# Exploring a nanobody's interface with a plasmid stabilization system protein

The target was a plasmid stabilization system protein.

Target sequence: MRAKFIAPARREFLKEVVYYNEQEPGLGVQFAQEVEEATARALAFPESGSPVTKSTKRVFVKRFPFSVVYRPDPKGIVVFAVAHHSRKPEYWVPRGLQP

Starting nanobody, numbered sequentially: EVQLVESGGGVVQPGGSLRLSCAASGFTFSRYSMYWYRQAAGIERELIASINLFGSTEYVKSVKGRFTISRDNSENTMYLQMNSLRAEDTGLYYCAKLDAYSAFAGDDSIIFDMYWGQGTLVTVSS

Modelled complex:
Amino acid sequence: MRAKFIAPARREFLKEVVYYNEQEPGLGVQFAQEVEEATARALAFPESGSPVTKSTKRVFVKRFPFSVVYRPDPKGIVVFAVAHHSRKPEYWVPRGLQP
Amino acid sequence: EVQLVESGGGVVQPGGSLRLSCAASGFTFSRYSMYWYRQAAGIERELIASINLFGSTEYVKSVKGRFTISRDNSENTMYLQMNSLRAEDTGLYYCAKLDAYSAFAGDDSIIFDMYWGQGTLVTVSS
Repeated sequence: MRAKFIAPARREFLKEVVYYNEQEPGLGVQFAQEVEEATARALAFPESGSPVTKSTKRVFVKRFPFSVVYRPDPKGIVVFAVAHHSRKPEYWVPRGLQP
Repeated sequence: EVQLVESGGGVVQPGGSLRLSCAASGFTFSRYSMYWYRQAAGIERELIASINLFGSTEYVKSVKGRFTISRDNSENTMYLQMNSLRAEDTGLYYCAKLDAYSAFAGDDSIIFDMYWGQGTLVTVSS
């Protein structure tokens, strides 16, 4: 089982780790651990997330105003966003388009 | 190759105790967070406890105060001490490990790989 964070989702994740470490030493590590735990919950049962679009679901990141937005995949999940709850709904939808 | 082998499951009466073990091999155990999950029949697998590489622990509400996760990095082993067992604790218990690494295929993604053991069965019945 694996979670693939596509490049935009990776950038969001790493940017917020840096942001939270700048607010308080070690807070970015806590954010990363909560994202990891959210991802672990989604991998255990990929269909259990809350639907957000026809093909995507979300799982909440504990303690932080973020969600892991993903699509179930035969090998696990594909993560399209690490989305702050203040972002526009469905802003990640163009990331799921393929040539 | 990553291997996780759970043991210590069995049949106990309500109020009883069990200690589960997870023997880990194929990776540097001390550098990774470790997880316990359980799955009751007809129910989705749930995360119940975690322990990070620094020894900090988290629990879901249904087990907090009754279960204790711990690790022994010198033995590459994680434990789950389960006290005050209830019928609702019946299920298959898995240890798990989640990795992160960069994928190089020109797309700059990150891959988190989840590794599971085979599980150990815990049955709480009178």

Every structure and outcome here reflects a computed view of the interface, and none was measured in a lab.

## CDR3 and the target's N-terminal strand

The first design, S109E+M114I, changed the binder's CDR3 loop. Ser109 lay against target Lys4 and Ile6, while Met114 touched target Met1 and Ala40 and shared a backbone hydrogen bond with Met1. According to the prediction, the pair made the binder far worse at holding the target. No reliable binding arrangement emerged, so neither mutation could be singled out.

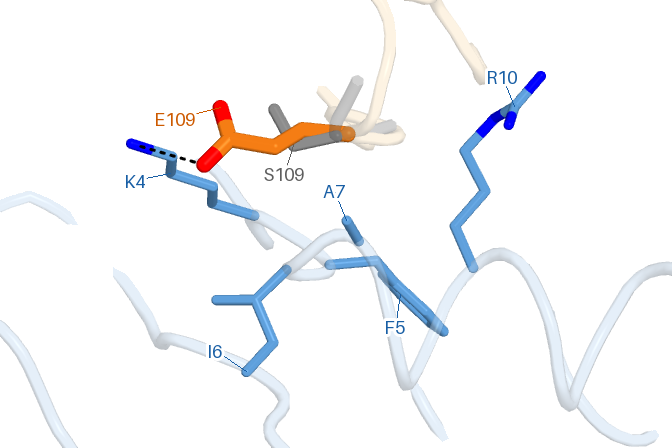
S109E, with the old side chain in gray, the new one in orange, and target Lys4, Phe5, Ile6, Ala7 and Arg10 in blue. Only one of the repeated predictions is pictured each time, with dashes for its possible hydrogen bonds; the text follows the consensus of the predictions, so the two can differ.

F112M replaced a CDR3 ring that rested on target Phe5, Glu36 and Thr39, its backbone hydrogen-bonded to Ala3. The variant was predicted to bind tighter than the start and became the parent sequence, the base for further mutations. Methionine kept all but the Glu36 contact, and binder Ile110 settled against target Phe5. A flexible hydrophobic chain may have fitted more comfortably than a rigid ring.

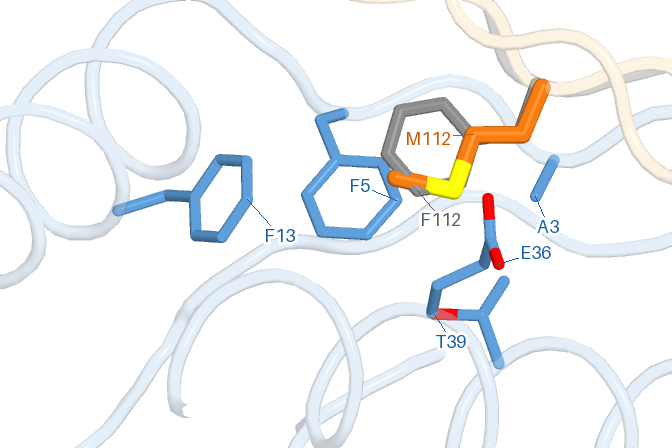
F112M among target Ala3, Phe5, Phe13, Glu36 and Thr39.

S109Y put a large ring in place of the serine beside target Lys4 and Ile6. Predicted binding stayed about flat, and the mutation was not kept. Tyrosine touched the same residues. Binder Asp108 reached target Arg10, while binder Asp107 lost its salt bridge to Lys4. Position 109 apparently had room for bulk without rewarding it.

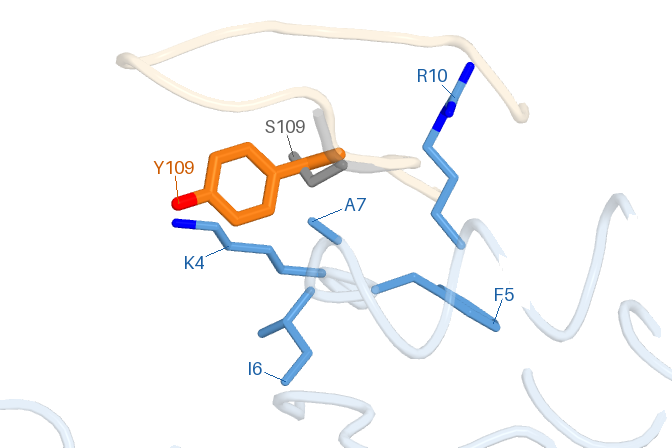
S109Y alongside target Lys4, Ile6 and Arg10.

## CDR1 and the acidic helix

Y35N shortened a CDR1 residue that hydrogen-bonded to target Glu36 and leaned on Glu37 and Ala40. The modelled hold on the target became far worse. Asparagine made no lasting contact, and binder Asn52 let go of target Gln33. Although it can donate a hydrogen bond, asparagine probably lacked the reach to do so here.

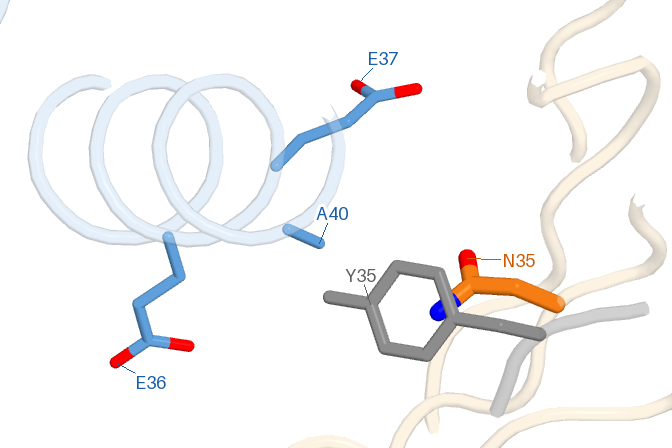
Y35N with target Glu36, Glu37 and Ala40.

## Charged and hydrophobic contacts in CDR3 and CDR2

D113N removed the charge from a CDR3 aspartate that lay against target Arg2 and formed a salt bridge with it. Compared with the parent sequence, the variant was expected to bind more weakly. Asparagine only grazed target Met1 and Arg2, and binder Tyr101 lost its hydrogen bond to Arg2. Since aspartate and asparagine are nearly the same size, the missing charge was the likely cause.

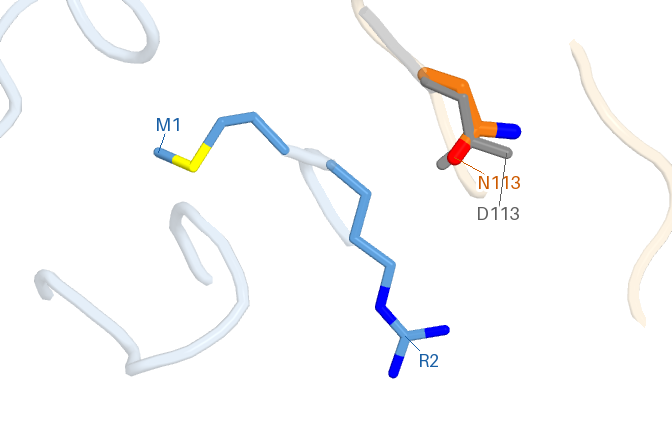
D113N beside target Met1 and Arg2.

I110W enlarged a CDR3 residue nestled among target Phe5, Arg10, Phe13 and Leu14. With this mutation, computed binding went down. Tryptophan kept the backbone hydrogen bond to Phe5 and still touched the other three residues, but no longer packed against Phe5 itself. It may have been too bulky to sit as deeply.

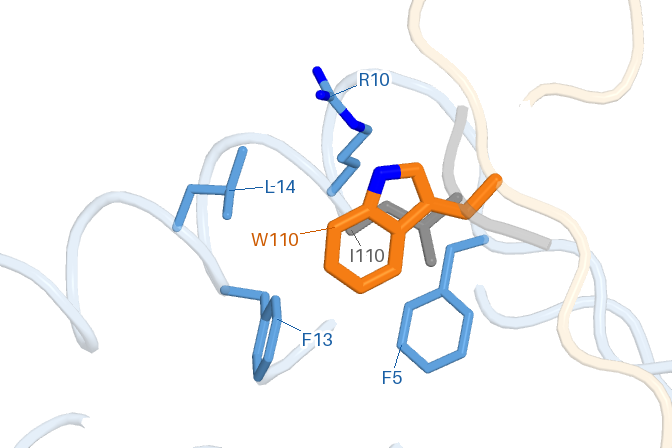
I110W with target Phe5, Arg10, Phe13 and Leu14.

E58Y+D113E altered two of the binder's acids. In CDR2, Glu58 touched target Glu37 and formed a salt bridge with Lys62, but sat near the like-charged Glu34; Asp113 paired with target Arg2. The prediction left the binder about as good at holding the target, and the parent sequence stayed. Tyr58 met target Arg41, while Glu113 touched Arg2 without a salt bridge. Other contacts along the acidic helix came and went, so gains and losses may have cancelled.

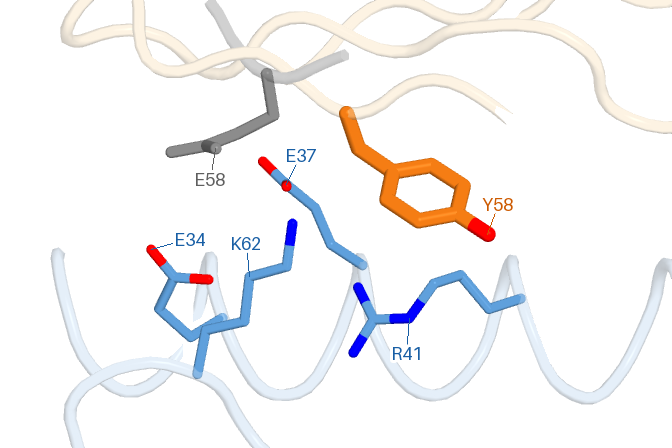
E58Y with target Glu34, Glu37, Arg41 and Lys62.

## Along the CDR3 loop

S109L+I111G changed two residues lining the target's strand: Ser109 next to target Lys4 and Ile6, and Ile111 against Arg2 and Lys4. The variant was predicted to bind far more weakly than the parent sequence, and had no well-defined position on the target. As position 109 had tolerated tyrosine, glycine was the likelier culprit, removing a side chain and loosening the backbone, though it was not tested alone.

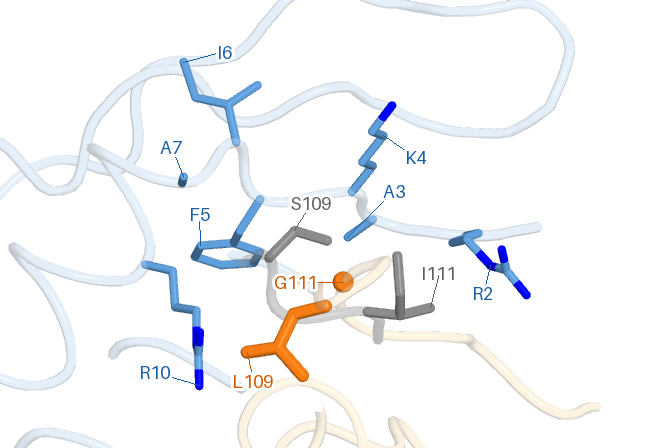
S109L+I111G along target Arg2 through Ala7, with Arg10.

M112D put an acid where methionine touched target Phe5 and Thr39 and made a backbone hydrogen bond with Ala3. Predicted binding fell sharply, leaving no trustworthy complex to inspect. Stripping water from a charged group is costly, and this largely hydrophobic site probably offered nothing in return.

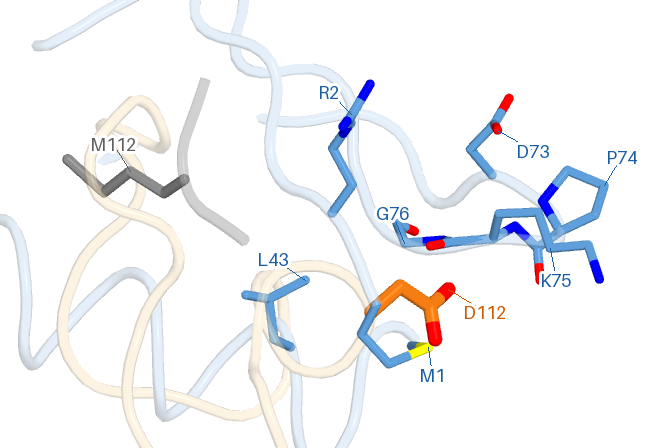
M112D laid onto the parent sequence's pose, with target Met1, Arg2, Leu43 and Asp73 through Gly76.

L98N swapped a leucine near the start of CDR3, resting against target Glu36, for a polar residue of similar size. By the prediction, the binder became far worse at holding the target, and its placement was uncertain. That lone contact hardly explained such a loss; leucine may also have supported the loop's shape.

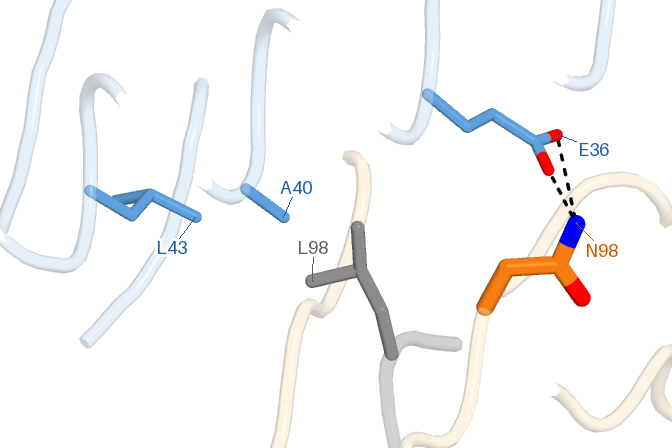
L98N near target Glu36, Ala40 and Leu43.

L98E+Y101W changed the same leucine along with Tyr101, which hydrogen-bonded to target Arg2. Against the parent sequence, modelled binding was far weaker, with no dependable docking. Glu98 could have repelled target Glu36, and tryptophan lacks tyrosine's hydroxyl, but their effects could not be separated.

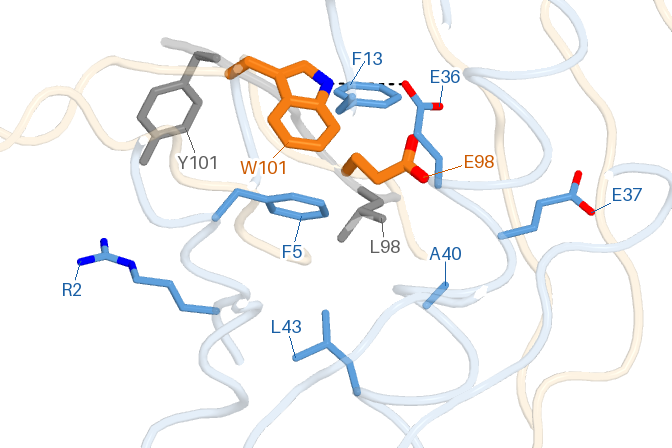
L98E+Y101W with target residues including Arg2, Glu36, Ala40 and Leu43.

N52T+M112Y paired a CDR2 mutation with one in CDR3. Asn52 hydrogen-bonded to target Gln33, and Met112 sat against target Phe5 and Thr39. With both applied, expected binding went down. Thr52 only brushed target Gln33 and Glu37. Tyr112 kept the backbone bond to Ala3 and the Phe5 contact but traded Thr39 for Glu36, while binder Ile110 lost target Phe5 and Leu14. This resembled the original Phe112 arrangement, suggesting that rings fitted less well, although N52T may have contributed.

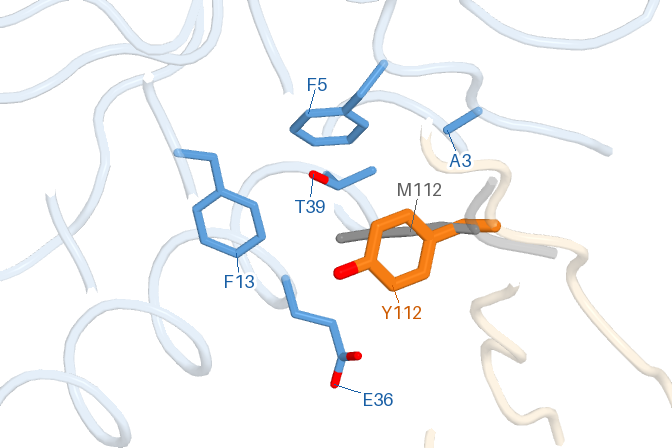
M112Y among target Ala3, Phe5, Phe13, Glu36 and Thr39.

M114Y replaced a methionine that touched target Ala40 and shared a backbone hydrogen bond with Met1. According to the prediction, it made the binder better at holding the target, and it joined F112M in the parent sequence. Tyrosine gave up both interactions and packed against Met1 instead, as did the binder's framework residue Tyr37. Binder Ser33 also gained a hydrogen bond to target Gln33. Aromatic packing around Met1 may have outweighed the framework contacts lost around target Ala40 and Phe45.

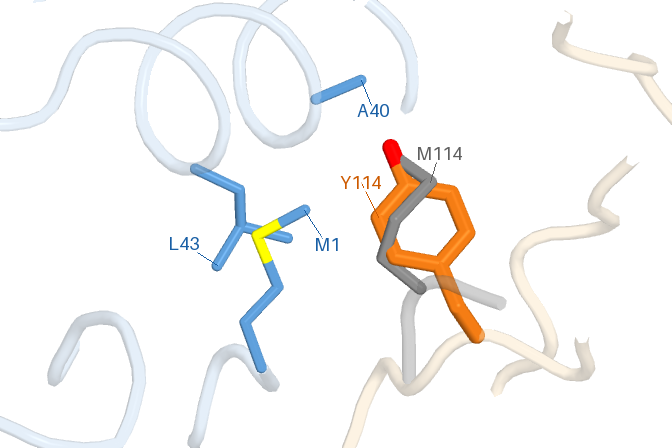
M114Y with target Met1, Ala40 and Leu43.

## Where the three loops meet the helices and strand

Y35N+F54E removed two of the binder's rings. Tyr35 hydrogen-bonded to target Glu36 and touched Ala40, while Phe54 in CDR2 covered target Gln30 and Gln33. The variant was predicted to bind far more weakly than the new parent sequence, and no convincing complex formed. Y35N had already been very damaging alone, so any added cost of placing glutamate near an acidic helix remained unknown.

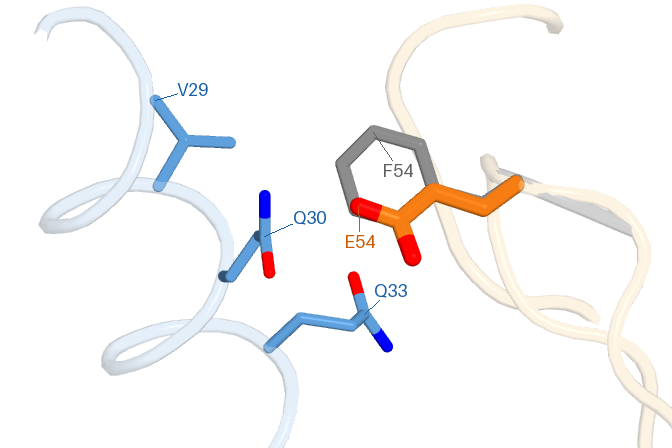
F54E laid onto the parent sequence's pose, with target Val29, Gln30 and Gln33.

M112D+Y114A changed Met112, now in contact with target Phe5, Phe13 and Thr39, and the tyrosine resting on target Met1. Computed binding dropped steeply, and the binder could not be placed with confidence. Aspartate at 112 was probably enough, given its earlier result, though alanine would also have offered Met1 little surface.

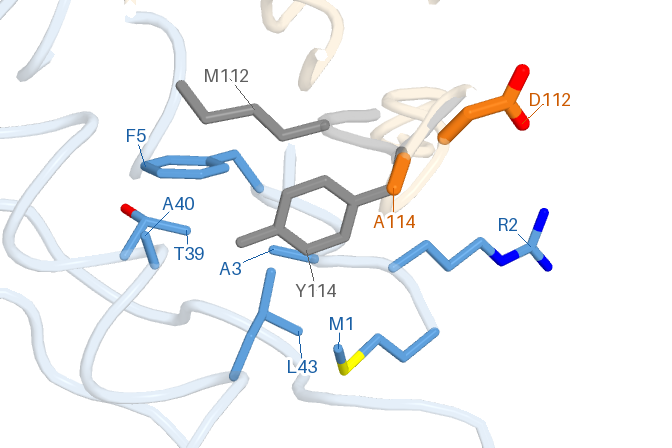
M112D+Y114A laid onto the parent sequence's pose, with target residues including Met1, Phe5 and Thr39.

L98K+I110Q made two hydrophobic CDR3 positions polar. Leu98 adjoined target Glu36, and Ile110 touched target Arg10 while bonding to the backbone of Phe5. The predicted hold on the target became far worse, with no settled binding mode. Lysine might seem a natural partner for Glu36, but any attraction apparently failed to make up for the hydrophobic surface lost at one or both positions.

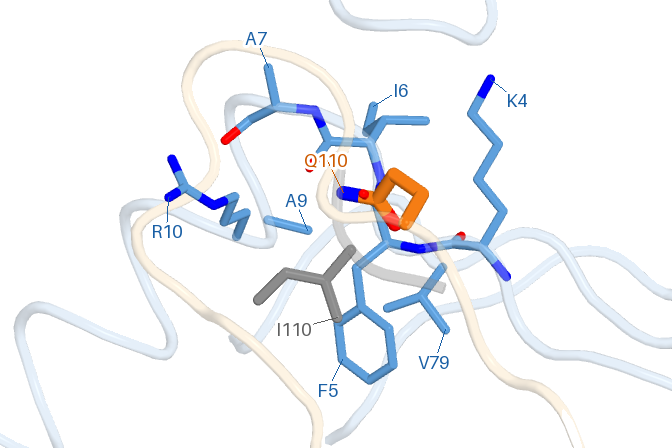
I110Q laid onto the parent sequence's pose, with target residues including Phe5, Ile6 and Arg10.

S33F enlarged the CDR1 serine that hydrogen-bonded to target Gln33. Relative to the parent sequence, the variant was expected to bind far more weakly. The ring pressed against target Gln33 and Glu37, but serine's hydrogen bond was gone, as was the one from binder Asn52 to Glu37. Phenylalanine probably crowded a small polar network that it could not join.

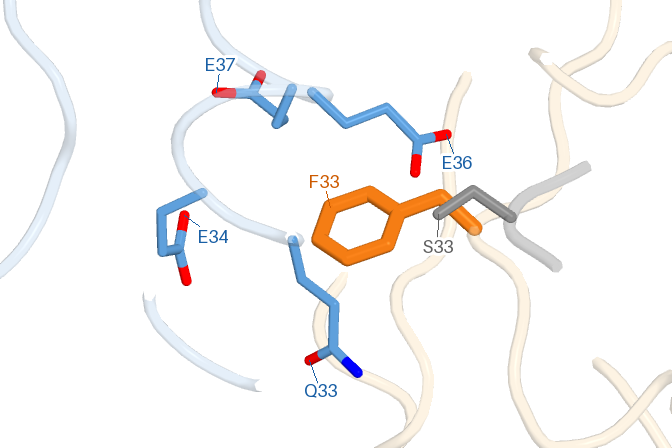
S33F facing target Gln33, Glu34, Glu36 and Glu37.

D108G removed a CDR3 side chain that made only glancing contact with target Ala7 and Arg10. Predicted binding went down sharply. Glycine's contact was just as faint, but farther away binder Tyr35 lost its hydrogen bond to target Glu36, and binder Tyr37 and Tyr114 left target Met1. The local contacts did not explain this; a more flexible loop may have changed how the whole binder sat.

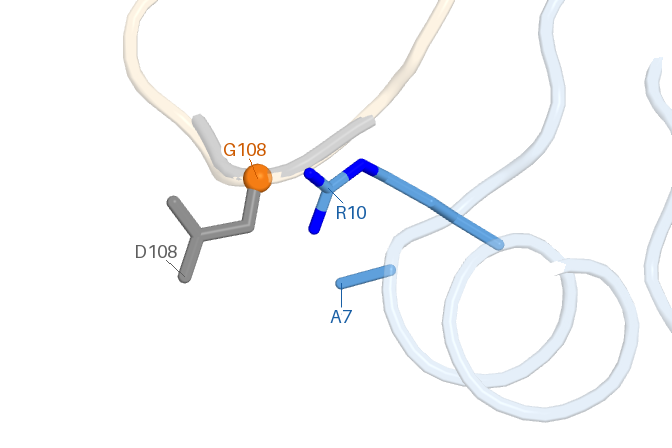
D108G near target Ala7 and Arg10.

L53I+I110L exchanged two side chains for their isomers. Leu53 in CDR2 lay on target Gln33, while Ile110 touched target Arg10 and bonded to the backbone of Phe5. In the prediction, the pair made the binder better at holding the target, and both were kept. Ile53 still met Gln33. Leu110 retained the old contacts and added packing against target Phe5 and Phe13, and binder Asp113 regained its salt bridge to Arg2. Leucine branches farther from the backbone, which may have suited this aromatic patch, but neither mutation was tested alone.

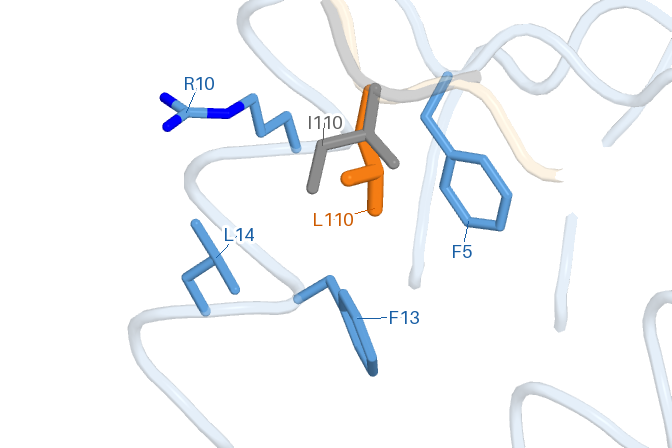
I110L among target Phe5, Arg10, Phe13 and Leu14.

## The whole interface

The best design overall was L53I+I110L+F112M+M114Y. It was predicted to bind far better than the start, with a confidently modelled interface.

Its sequence: EVQLVESGGGVVQPGGSLRLSCAASGFTFSRYSMYWYRQAAGIERELIASINIFGSTEYVKSVKGRFTISRDNSENTMYLQMNSLRAEDTGLYYCAKLDAYSAFAGDDSLIMDYYWGQGTLVTVSS

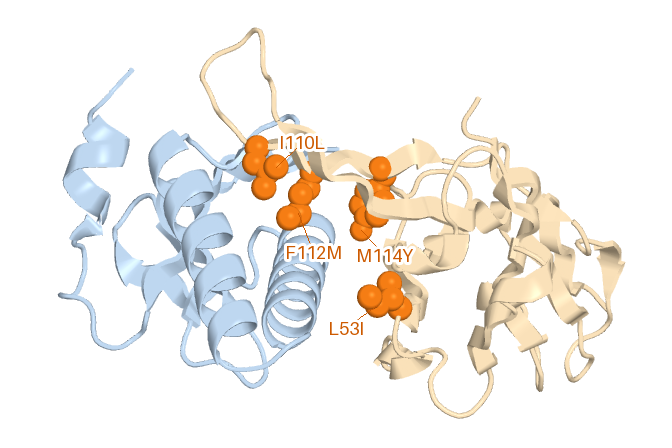
The whole complex, with the target in pale blue, the binder in pale orange and the side chains of L53I+I110L+F112M+M114Y as orange spheres.

The predictions favored a CDR3 that ran along the target's N-terminal strand, with backbone hydrogen bonds from binder positions 110 and 112 to target Phe5 and Ala3. Both positions did best with nonaromatic hydrophobic side chains, leucine and methionine, reaching target Phe5 and Phe13. Around them, the favored design had isoleucine at 111 against target Arg2 and Lys4, an acid at 113 facing Arg2, and tyrosine at 114 on Met1.

Along the target's acidic helix, the predictions favored keeping binder Tyr35 and Leu98 next to target Glu36, and a small hydrogen-bonding residue at binder position 33 next to Gln33. Binder positions 109 and 58 appeared more forgiving: each accepted tyrosine, the latter together with D113E.

The predictions argued against an acid at 112, a neutral amide at 113, large rings at 33, 110 or 112, a short side chain at 35, and polar or charged residues at 98. Both designs that added a glycine to CDR3 also fared very poorly, even where the replaced residue had hardly touched the target.